# Fitting a minibinder to an archaeal inosine/xanthosine triphosphatase

How does a small protein grip a surface that mixes hydrocarbon with charge? On this inosine/xanthosine triphosphatase from a Candidatus Pacearchaeota archaeon, the site combines proline and isoleucine side chains, lysines with greasy stems and positive tips, and an exposed strand edge.

The target sequence, possibly one domain of the protein: MRIILASKNPVKIKALQEVMPAYEFLKDTEIISCEANSGVSDQPKSLEETISGAINRARKAYNKQYAYSFGIESGLIEVPYTPLMDICFCVVYDGKEQSIGSSVAFEVPVLVSSIVIEKNMNLTQACYEAKLTSSKTIGSAEGIIGLLTKGRVTRKDYTKQAIQMALIPWENAQLYF

The starting 69-residue binder: SVVRWKNFYYTASDGDHYEVFIGFDPDEPKDAAELYLLNEDTGGLIKPDDLSDADAAIVRARSREALDQ

Predicted starting complex, target first:
């Protein structure tokens, strides 16, 4: 069986590789990757924009040779009474039905989110600009979440959560579809 | 275009542990494959050119061997 992930990012690929063995219906599955246009900015800045990016990736990558298409998008969201938060969404699409799951969300330091908004940078670039990391390339995959949690929760970890939450309807199809 | 994946582990001369991801299309030349290194210790993502020249050469050679299998 083949599934498609609308990303060539190894963090997302590894997250999906680590999640799949726990799911019988995904056993003996090969992950195929492609680039798919999210239709949104490189750094989504709202709930709607972030979810739309994940949906667009999953749907654009889908064709009938794949059992499922996965679209994964992280972005900033507005939450009442807090600074902007970062969250990851996963969309799973089989050509007929669609599901959405998310990671945990966490507050982004105002120093960093201000740079994202004012200088139109992504989170990795903003962290480098704010001098929270010494490397432009190392920060891109671990994400600010790994930096701020001192490695306790990495970008891979929260991506796995989003995938696991998106898979809930597919093991419970009679309740959701 | 779509790609398939092969992976192997590599310890670089700086002591860091990487998982090397080979993104390839079976219908394209093997030297068109895309290589990424995921640092297992930090979660950071790099490319071969971010390593020393010696490490990068080893990673590229092992990637070609992996694609030959």
């Amino acid at each position: 069986m083949r599934i498609i992930l609308a990303s060539k990012n190894p963090v997302k690929i590894k997250a999906l590789q680590e999640v799949m063995p726990a799911y019988e219906f995904l056993k003996d599955t090969e992950i195929i990757s492609c680039e798919a246009n999210s239709g949104v900015s490189d750094q989504p800045k709202s709930l709607e924009e972030t979810i739309s990016g994940a949906i667009n990736r999953a749907r654009k990558a889908y064709n009938k040779q794949y059992a499922y298409s996965f679209g994964i998008e992280s972005g900033l969201i507005e939450v009442p009474y807090t600074p902007l938060m970062d969250i990851c969404f996963c969309v799973v699409y089989d050509g007929k039905e669609q599901s959405i799951g998310s990671s945990v969300a966490f507050e982004v330091p105002v120093l960093v989110s201000s740079i994202v908004i004012e200088k139109n940078m992504n989170l990795t670039q903003a962290c480098y600009e704010a001098k929270l990391t010494s490397s432009k390339t190392i920060g891109s995959a671990e994400g600010i979440i790994g930096l701020l949690t001192k490695g306790r929760v990495t970008r891979k970890d929260y991506t796995k959560q989003a995938i696991q939450m998106a898979l809930i309807p597919w093991e419970n199809a009679q309740l959701y579809f | 275009s779509v790609v398939r994946w092969k992976n192997f582990y590599y310890t670089a001369s700086d002591g860091d542990h990487y998982e090397v991801f080979i993104g390839f299309d079976p219908d394209e030349p093997k030297d068109a494959a895309e290589l990424y290194l995921l640092n297992e210790d930090t979660g950071g993502l790099i490319k071969p050119d971010d390593l020393s020249d010696a490490d990068a050469a080893i990673v590229r050679a092992r990637s070609r061997e992996a694609l030959d299998q």

All structures and binding outcomes here are computed, not measured. Each variant is made from, and compared with, the best design so far, called the incumbent.

## Leu38Lys

How would you describe the impact of Leu38Lys on binding? Strongly negative, the prediction says. Leu38, on the binder's third strand, rests against target Lys14, and the variant has no reliable docked position. Swapping hydrocarbon contact for a positive charge beside another lysine is a plausible cause.

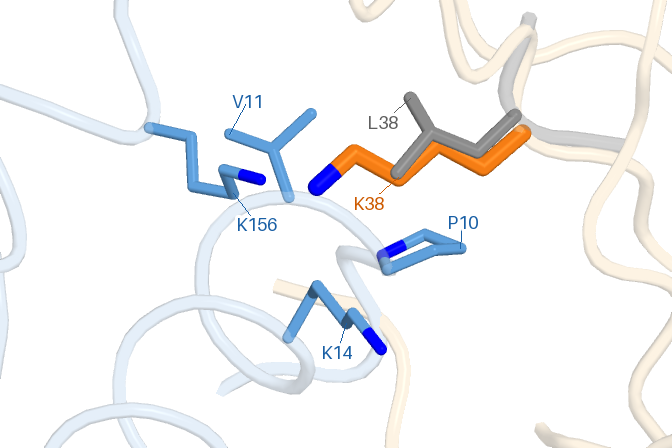
Leu38Lys is overlaid on the earlier pose near target Pro10, Val11 and Lys14, with the old side chain gray, the new one orange and target residues blue. These views use one predicted model apiece and draw its polar contacts as dashes; the text counts only contacts that most of the models share.

## Ser1His + Trp5Tyr

Before I order Ser1His + Trp5Tyr, does it hurt binding? Yes, predicted binding suffers badly. Binder Ser1 only grazes the target, but Trp5, on the first strand, lies against target Lys8, Ile13 and Ser33 and hydrogen-bonds to Ser33. No convincing complex emerges. The smaller ring is a suspect, though this pair cannot assign blame.

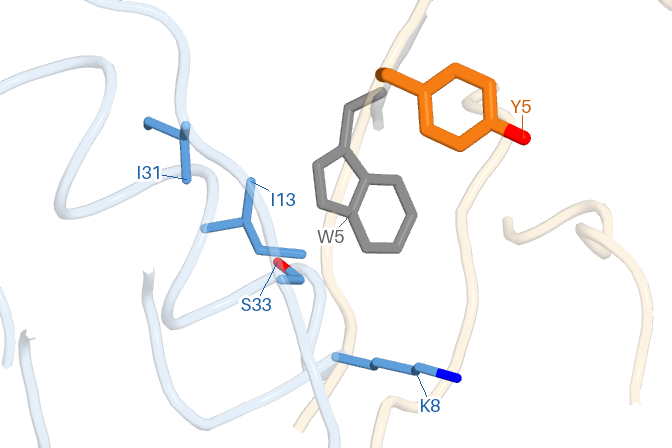
Trp5Tyr is overlaid on the earlier pose beside target Lys8, Ile13 and Ser33.

## Phe21Thr + Gly44Leu

What is the binding outcome of Phe21Thr + Gly44Leu? Severely impaired binding is predicted. Phe21, on the binder's second strand, covers target Pro10, Ile13 and Lys14, while Gly44, on the fourth, skims target Ala141 and Glu142. The variant's placement is uncertain. Threonine may cover too little, leucine may crowd its surroundings, or both.

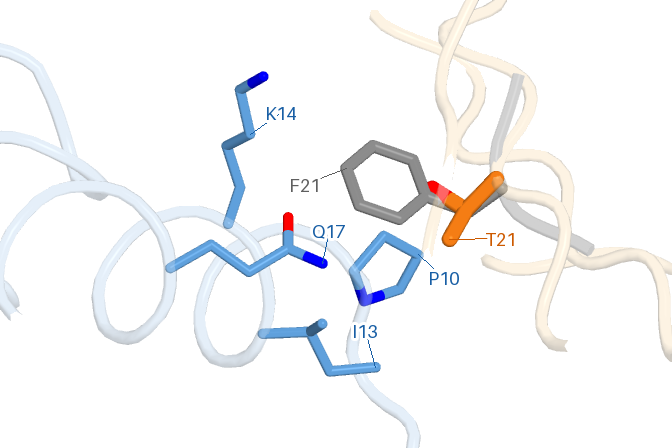
Phe21Thr is shown with target Pro10, Ile13, Lys14 and Gln17.

## Trp5Tyr

Is Trp5Tyr alone a gain, a loss or neutral? A large predicted loss. Even with binder Ser1 intact, the model finds no dependable docking. Tyrosine is aromatic and can hydrogen-bond, but its single ring probably cannot span target Lys8, Ile13 and Ser33 as tryptophan does.

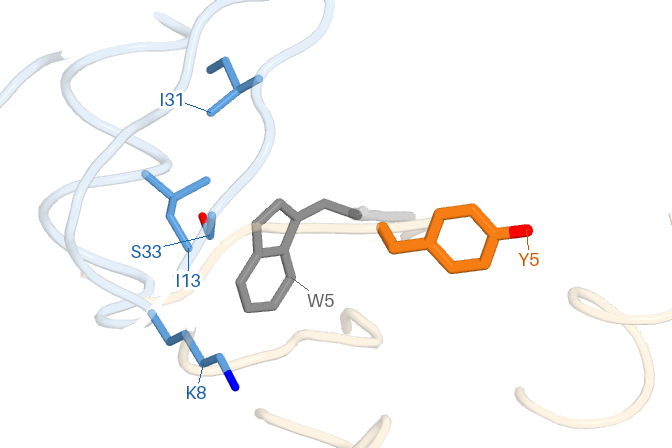
Trp5Tyr is laid onto the earlier pose among target Lys8, Ile13, Ile31 and Ser33.

## Leu38Val + Leu45Glu

How does Leu38Val + Leu45Glu affect binding? Negatively, most likely. The binder's shorter Val38 contacts target Pro10, where leucine reaches Lys14. On the fourth strand, Glu45 keeps leucine's contact with Pro10 but brings a charge to that nonpolar ring. Either change could account for the decline.

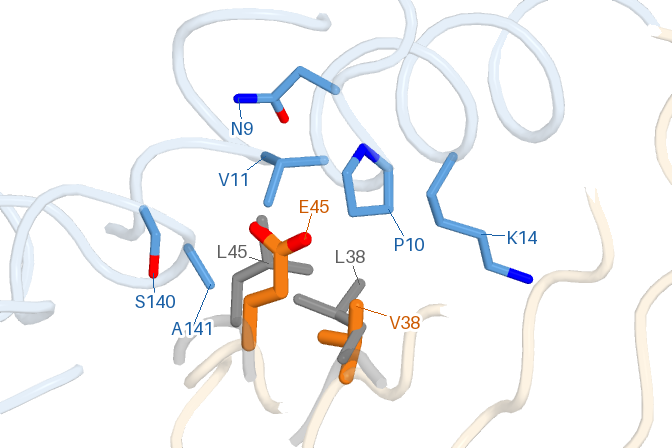
Leu38Val + Leu45Glu is shown near target Pro10, Val11 and Lys14.

## Ser1Ala

Would ordering Ser1Ala set binding back? Yes, the model expects a severe setback. Ser1, at the binder's tip, merely brushes target Lys8, Ser33, Cys34 and Glu35, yet removing its hydroxyl leaves no trustworthy complex. Such faint contacts do not explain so large an effect.

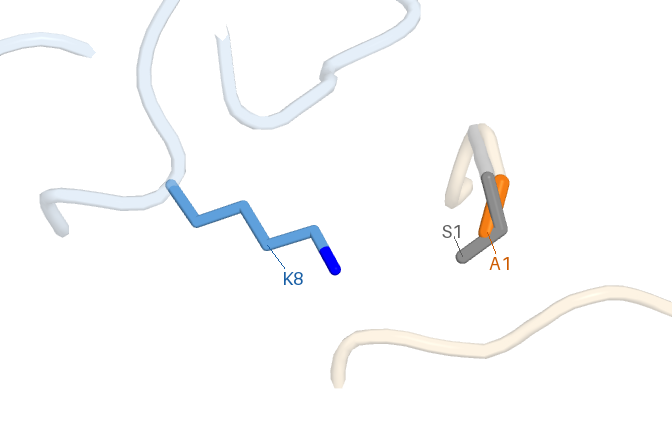
Ser1Ala is shown beside target Lys8.

## Ser1Leu + Glu19Ala

How would you characterise Ser1Leu + Glu19Ala? Binding is predicted to be greatly impaired. Binder Leu1 makes only glancing contact, and Ala19, on the second strand, gives up glutamate's packing and salt bridge with target Lys14. Elsewhere, binder Tyr9 gains a hydrogen bond to Lys14, and binder Glu40 pairs with target Lys156 while nearing the like-charged target Glu18. The lost bridge may matter, but the effects of the two replacements cannot be separated.

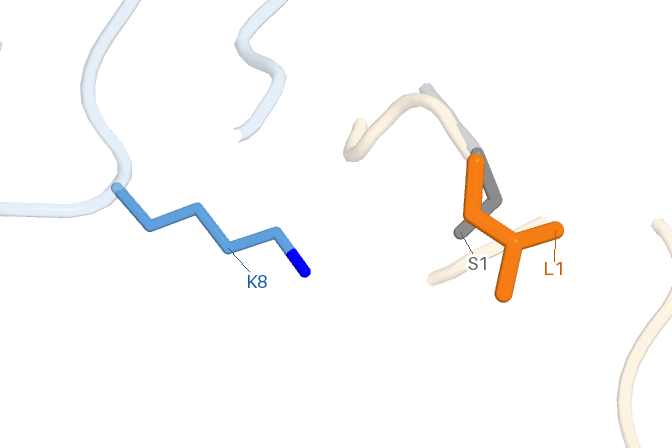
Ser1Leu is shown next to target Lys8.

## Leu45Trp

Does Leu45Trp count as gain, loss or neutral? A predicted gain. Binder Leu45 sits on target Pro10, whereas tryptophan also reaches Val11, Lys14 and Ala141. Its broader surface seems to outweigh the packing lost elsewhere, between binder Arg4, Glu19 and Phe21 and target Glu30, Lys14 and Pro10, respectively. This variant becomes the incumbent.

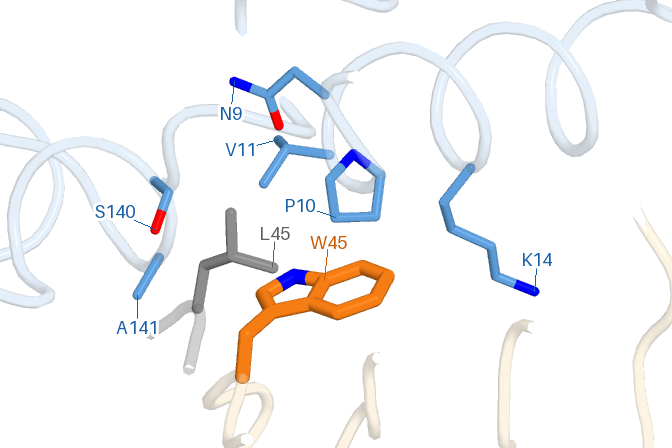
Leu45Trp is shown with target Pro10, Val11, Lys14 and Ala141.

## Asn7Leu

What impact does Asn7Leu have on binding? A very negative one, most likely. Asn7, on the binder's first strand, lies just within reach of target Gln17. With leucine, the model cannot settle on a docked arrangement. A nonpolar group may suit that amide poorly, although the original contact is too light to explain much.

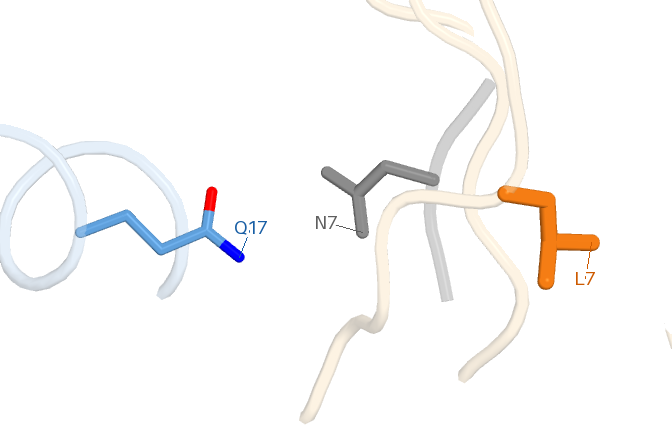
Asn7Leu is overlaid on the earlier pose near target Gln17.

## Asn7Gln

Before Asn7Gln goes on the order sheet, does it hurt binding? No, it is predicted to help. Glutamine keeps the amide and adds a methylene, apparently the reach needed to turn a graze into a hydrogen bond with target Gln17. Binder Tyr36 and Trp45 also gain contact with target Ile138, and Trp45 forms a backbone hydrogen bond with target Gly139. Gln7 joins Trp45 in the incumbent.

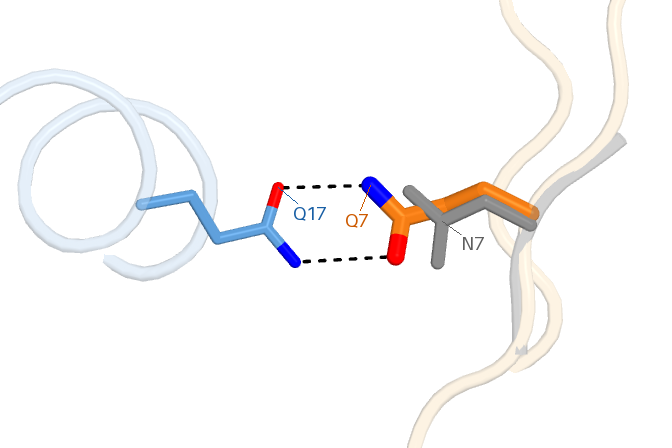
Asn7Gln is shown beside target Gln17.

## Phe21Glu

What binding outcome follows from Phe21Glu? A heavy impairment, as modelled. In the incumbent, binder Phe21 leans on target Lys14. Glutamate might in principle pair with that lysine, yet no credible complex results. This suggests that the position needs nonpolar surface more than a complementary charge.

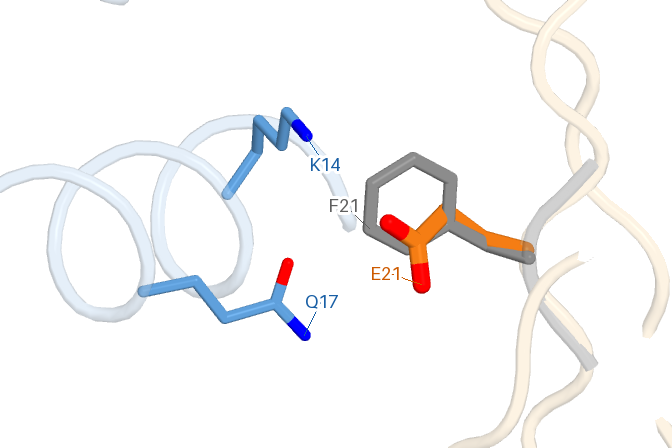
Phe21Glu is shown with target Lys14 and Gln17.

## Glu40Asp + Gly43Glu

Would you label Glu40Asp + Gly43Glu gain, loss or neutral? Gain, by prediction. Binder position 40, in a loop, has no lasting target contact before or after. On the fourth strand, Gly43 scarcely meets target Glu142, but Glu43 lies against target Thr154 and Lys156, hydrogen-bonding to the former and forming a salt bridge with the latter, despite the like charge of nearby Asp157.

Binder Ser1 gains a hydrogen bond to target Lys8, and binder Glu19 and Phe21 recover their packing on Lys14 and Pro10. Binder Val2, Tyr36 and Trp45 lose contact with target Ile32, Ile138 and Val11, respectively. Glu43 looks the likelier contributor, but neither replacement is tested alone. Both enter the incumbent.

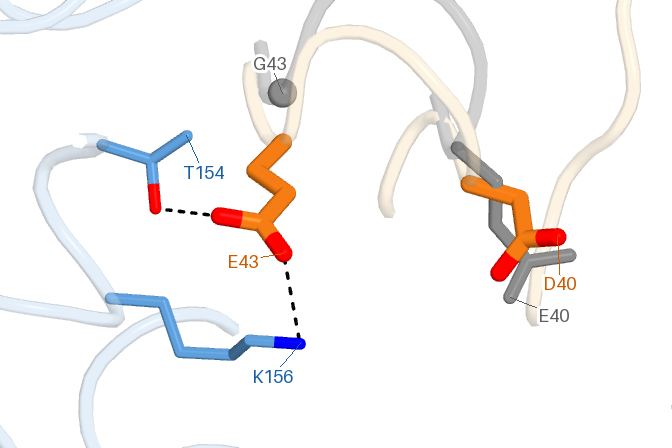
Glu40Asp + Gly43Glu is shown near target Thr154 and Lys156, with the old binder laid onto the new pose.

## Trp5Tyr

How would you describe the impact of Trp5Tyr on this incumbent? Sharply negative, most likely. Binder Tyr5 retains the contacts with target Ile13 and Ser33, hydrogen bond included, but loses Lys8. That lysine also loses its hydrogen bond from binder Ser1 and its packing with binder Glu34 and Tyr36, while binder Val2 regains target Ile32. Tryptophan may therefore hold Lys8 in place for its neighbours.

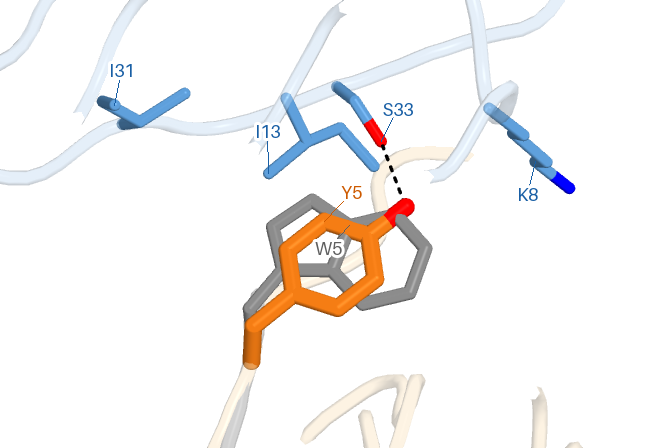
Trp5Tyr is shown with target Lys8, Ile13, Ile31 and Ser33.

## Trp45Leu

If I order Trp45Leu, does binding suffer? Yes, and badly, according to the model. Binder Trp45 now touches target Pro10 and Gly139 and makes a backbone hydrogen bond with Ser140. Leucine keeps only Pro10, and binder Ser1 and Tyr36 lose their hold on target Lys8. The large ring probably helps seat the fourth strand against the target's loop.

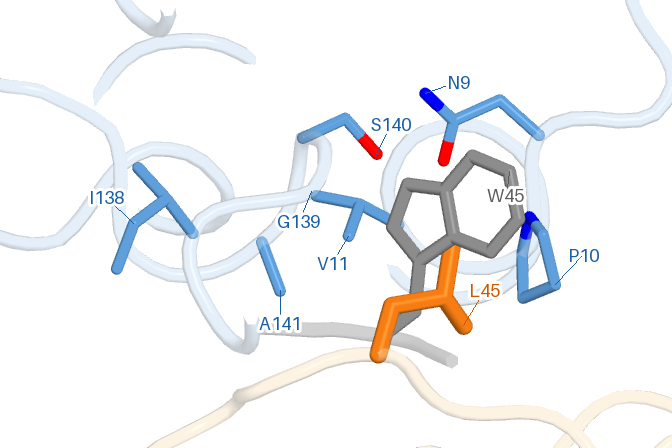
Trp45Leu is shown with target Pro10, Gly139 and Ser140.

## Arg4Gln + Phe21Lys

How would you characterise binding after Arg4Gln + Phe21Lys? Greatly impaired, in the prediction, with the docking left unresolved. Binder Arg4, on the first strand, rests on target Ile32 and forms a salt bridge with Glu30, though close to target Arg2. Glutamine removes both the attraction and the repulsion. Binder Lys21 puts a positive charge where phenylalanine covers target Pro10, Ile13 and Lys14. Either replacement could be responsible.

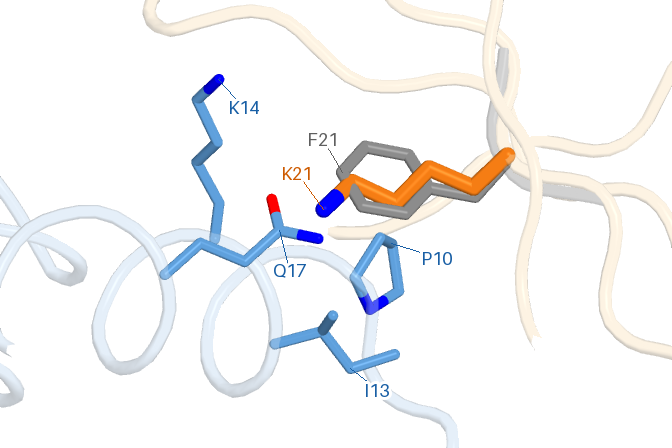
Phe21Lys is overlaid on the earlier pose by target Pro10, Ile13 and Lys14.

## Val3Ile + Phe21Arg

Is Val3Ile + Phe21Arg a gain, a loss or neutral? A large computed loss, with no well-defined complex. Binder Val3 nestles against target Lys8 and Ser33 and shares a backbone hydrogen bond with Ser33, a pairing that isoleucine might crowd. Binder Arg21 brings positive charge near target Lys14. The outcome fits a need for phenylalanine there but leaves isoleucine's part unknown.

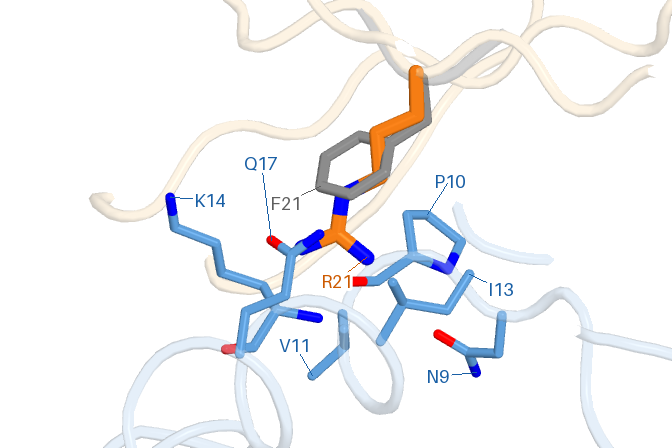
Phe21Arg is overlaid on the earlier pose near target Pro10, Ile13 and Lys14.

## The resulting design

The best design carries Asn7Gln + Glu40Asp + Gly43Glu + Leu45Trp. It has a confidently modelled interface and is predicted to bind far better than the start.

Its sequence: SVVRWKQFYYTASDGDHYEVFIGFDPDEPKDAAELYLLNDDTEGWIKPDDLSDADAAIVRARSREALDQ

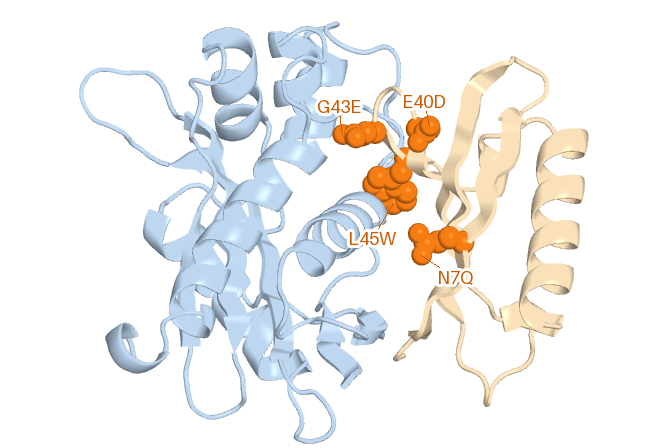
The whole complex shows the target in pale blue, the binder in pale orange and the side chains that differ from the start as orange spheres.

## What this target wants

The predictions favor large aromatic side chains on the binder: Trp5 across target Lys8, Ile13 and Ser33, Phe21 over Pro10, Ile13 and Lys14, and Trp45 between Pro10 and the loop at Gly139 and Ser140. Binder Leu38 adds nonpolar contact with Lys14, and Val3 pairs with the target's strand at Ser33.

Around these, they favor polar groups that reach a partner. Binder Gln7 meets target Gln17, and Ser1 meets Lys8. Binder Glu19, Glu34 and Glu43 pair with target Lys14, Lys8 and Lys156, and Arg4 with Glu30, although none of these charges is tested in isolation.

The predictions argue against smaller side chains at binder positions 5 and 45, alanine at 1, leucine at 7, lysine at 38, and trading the ring at 21 for a charge.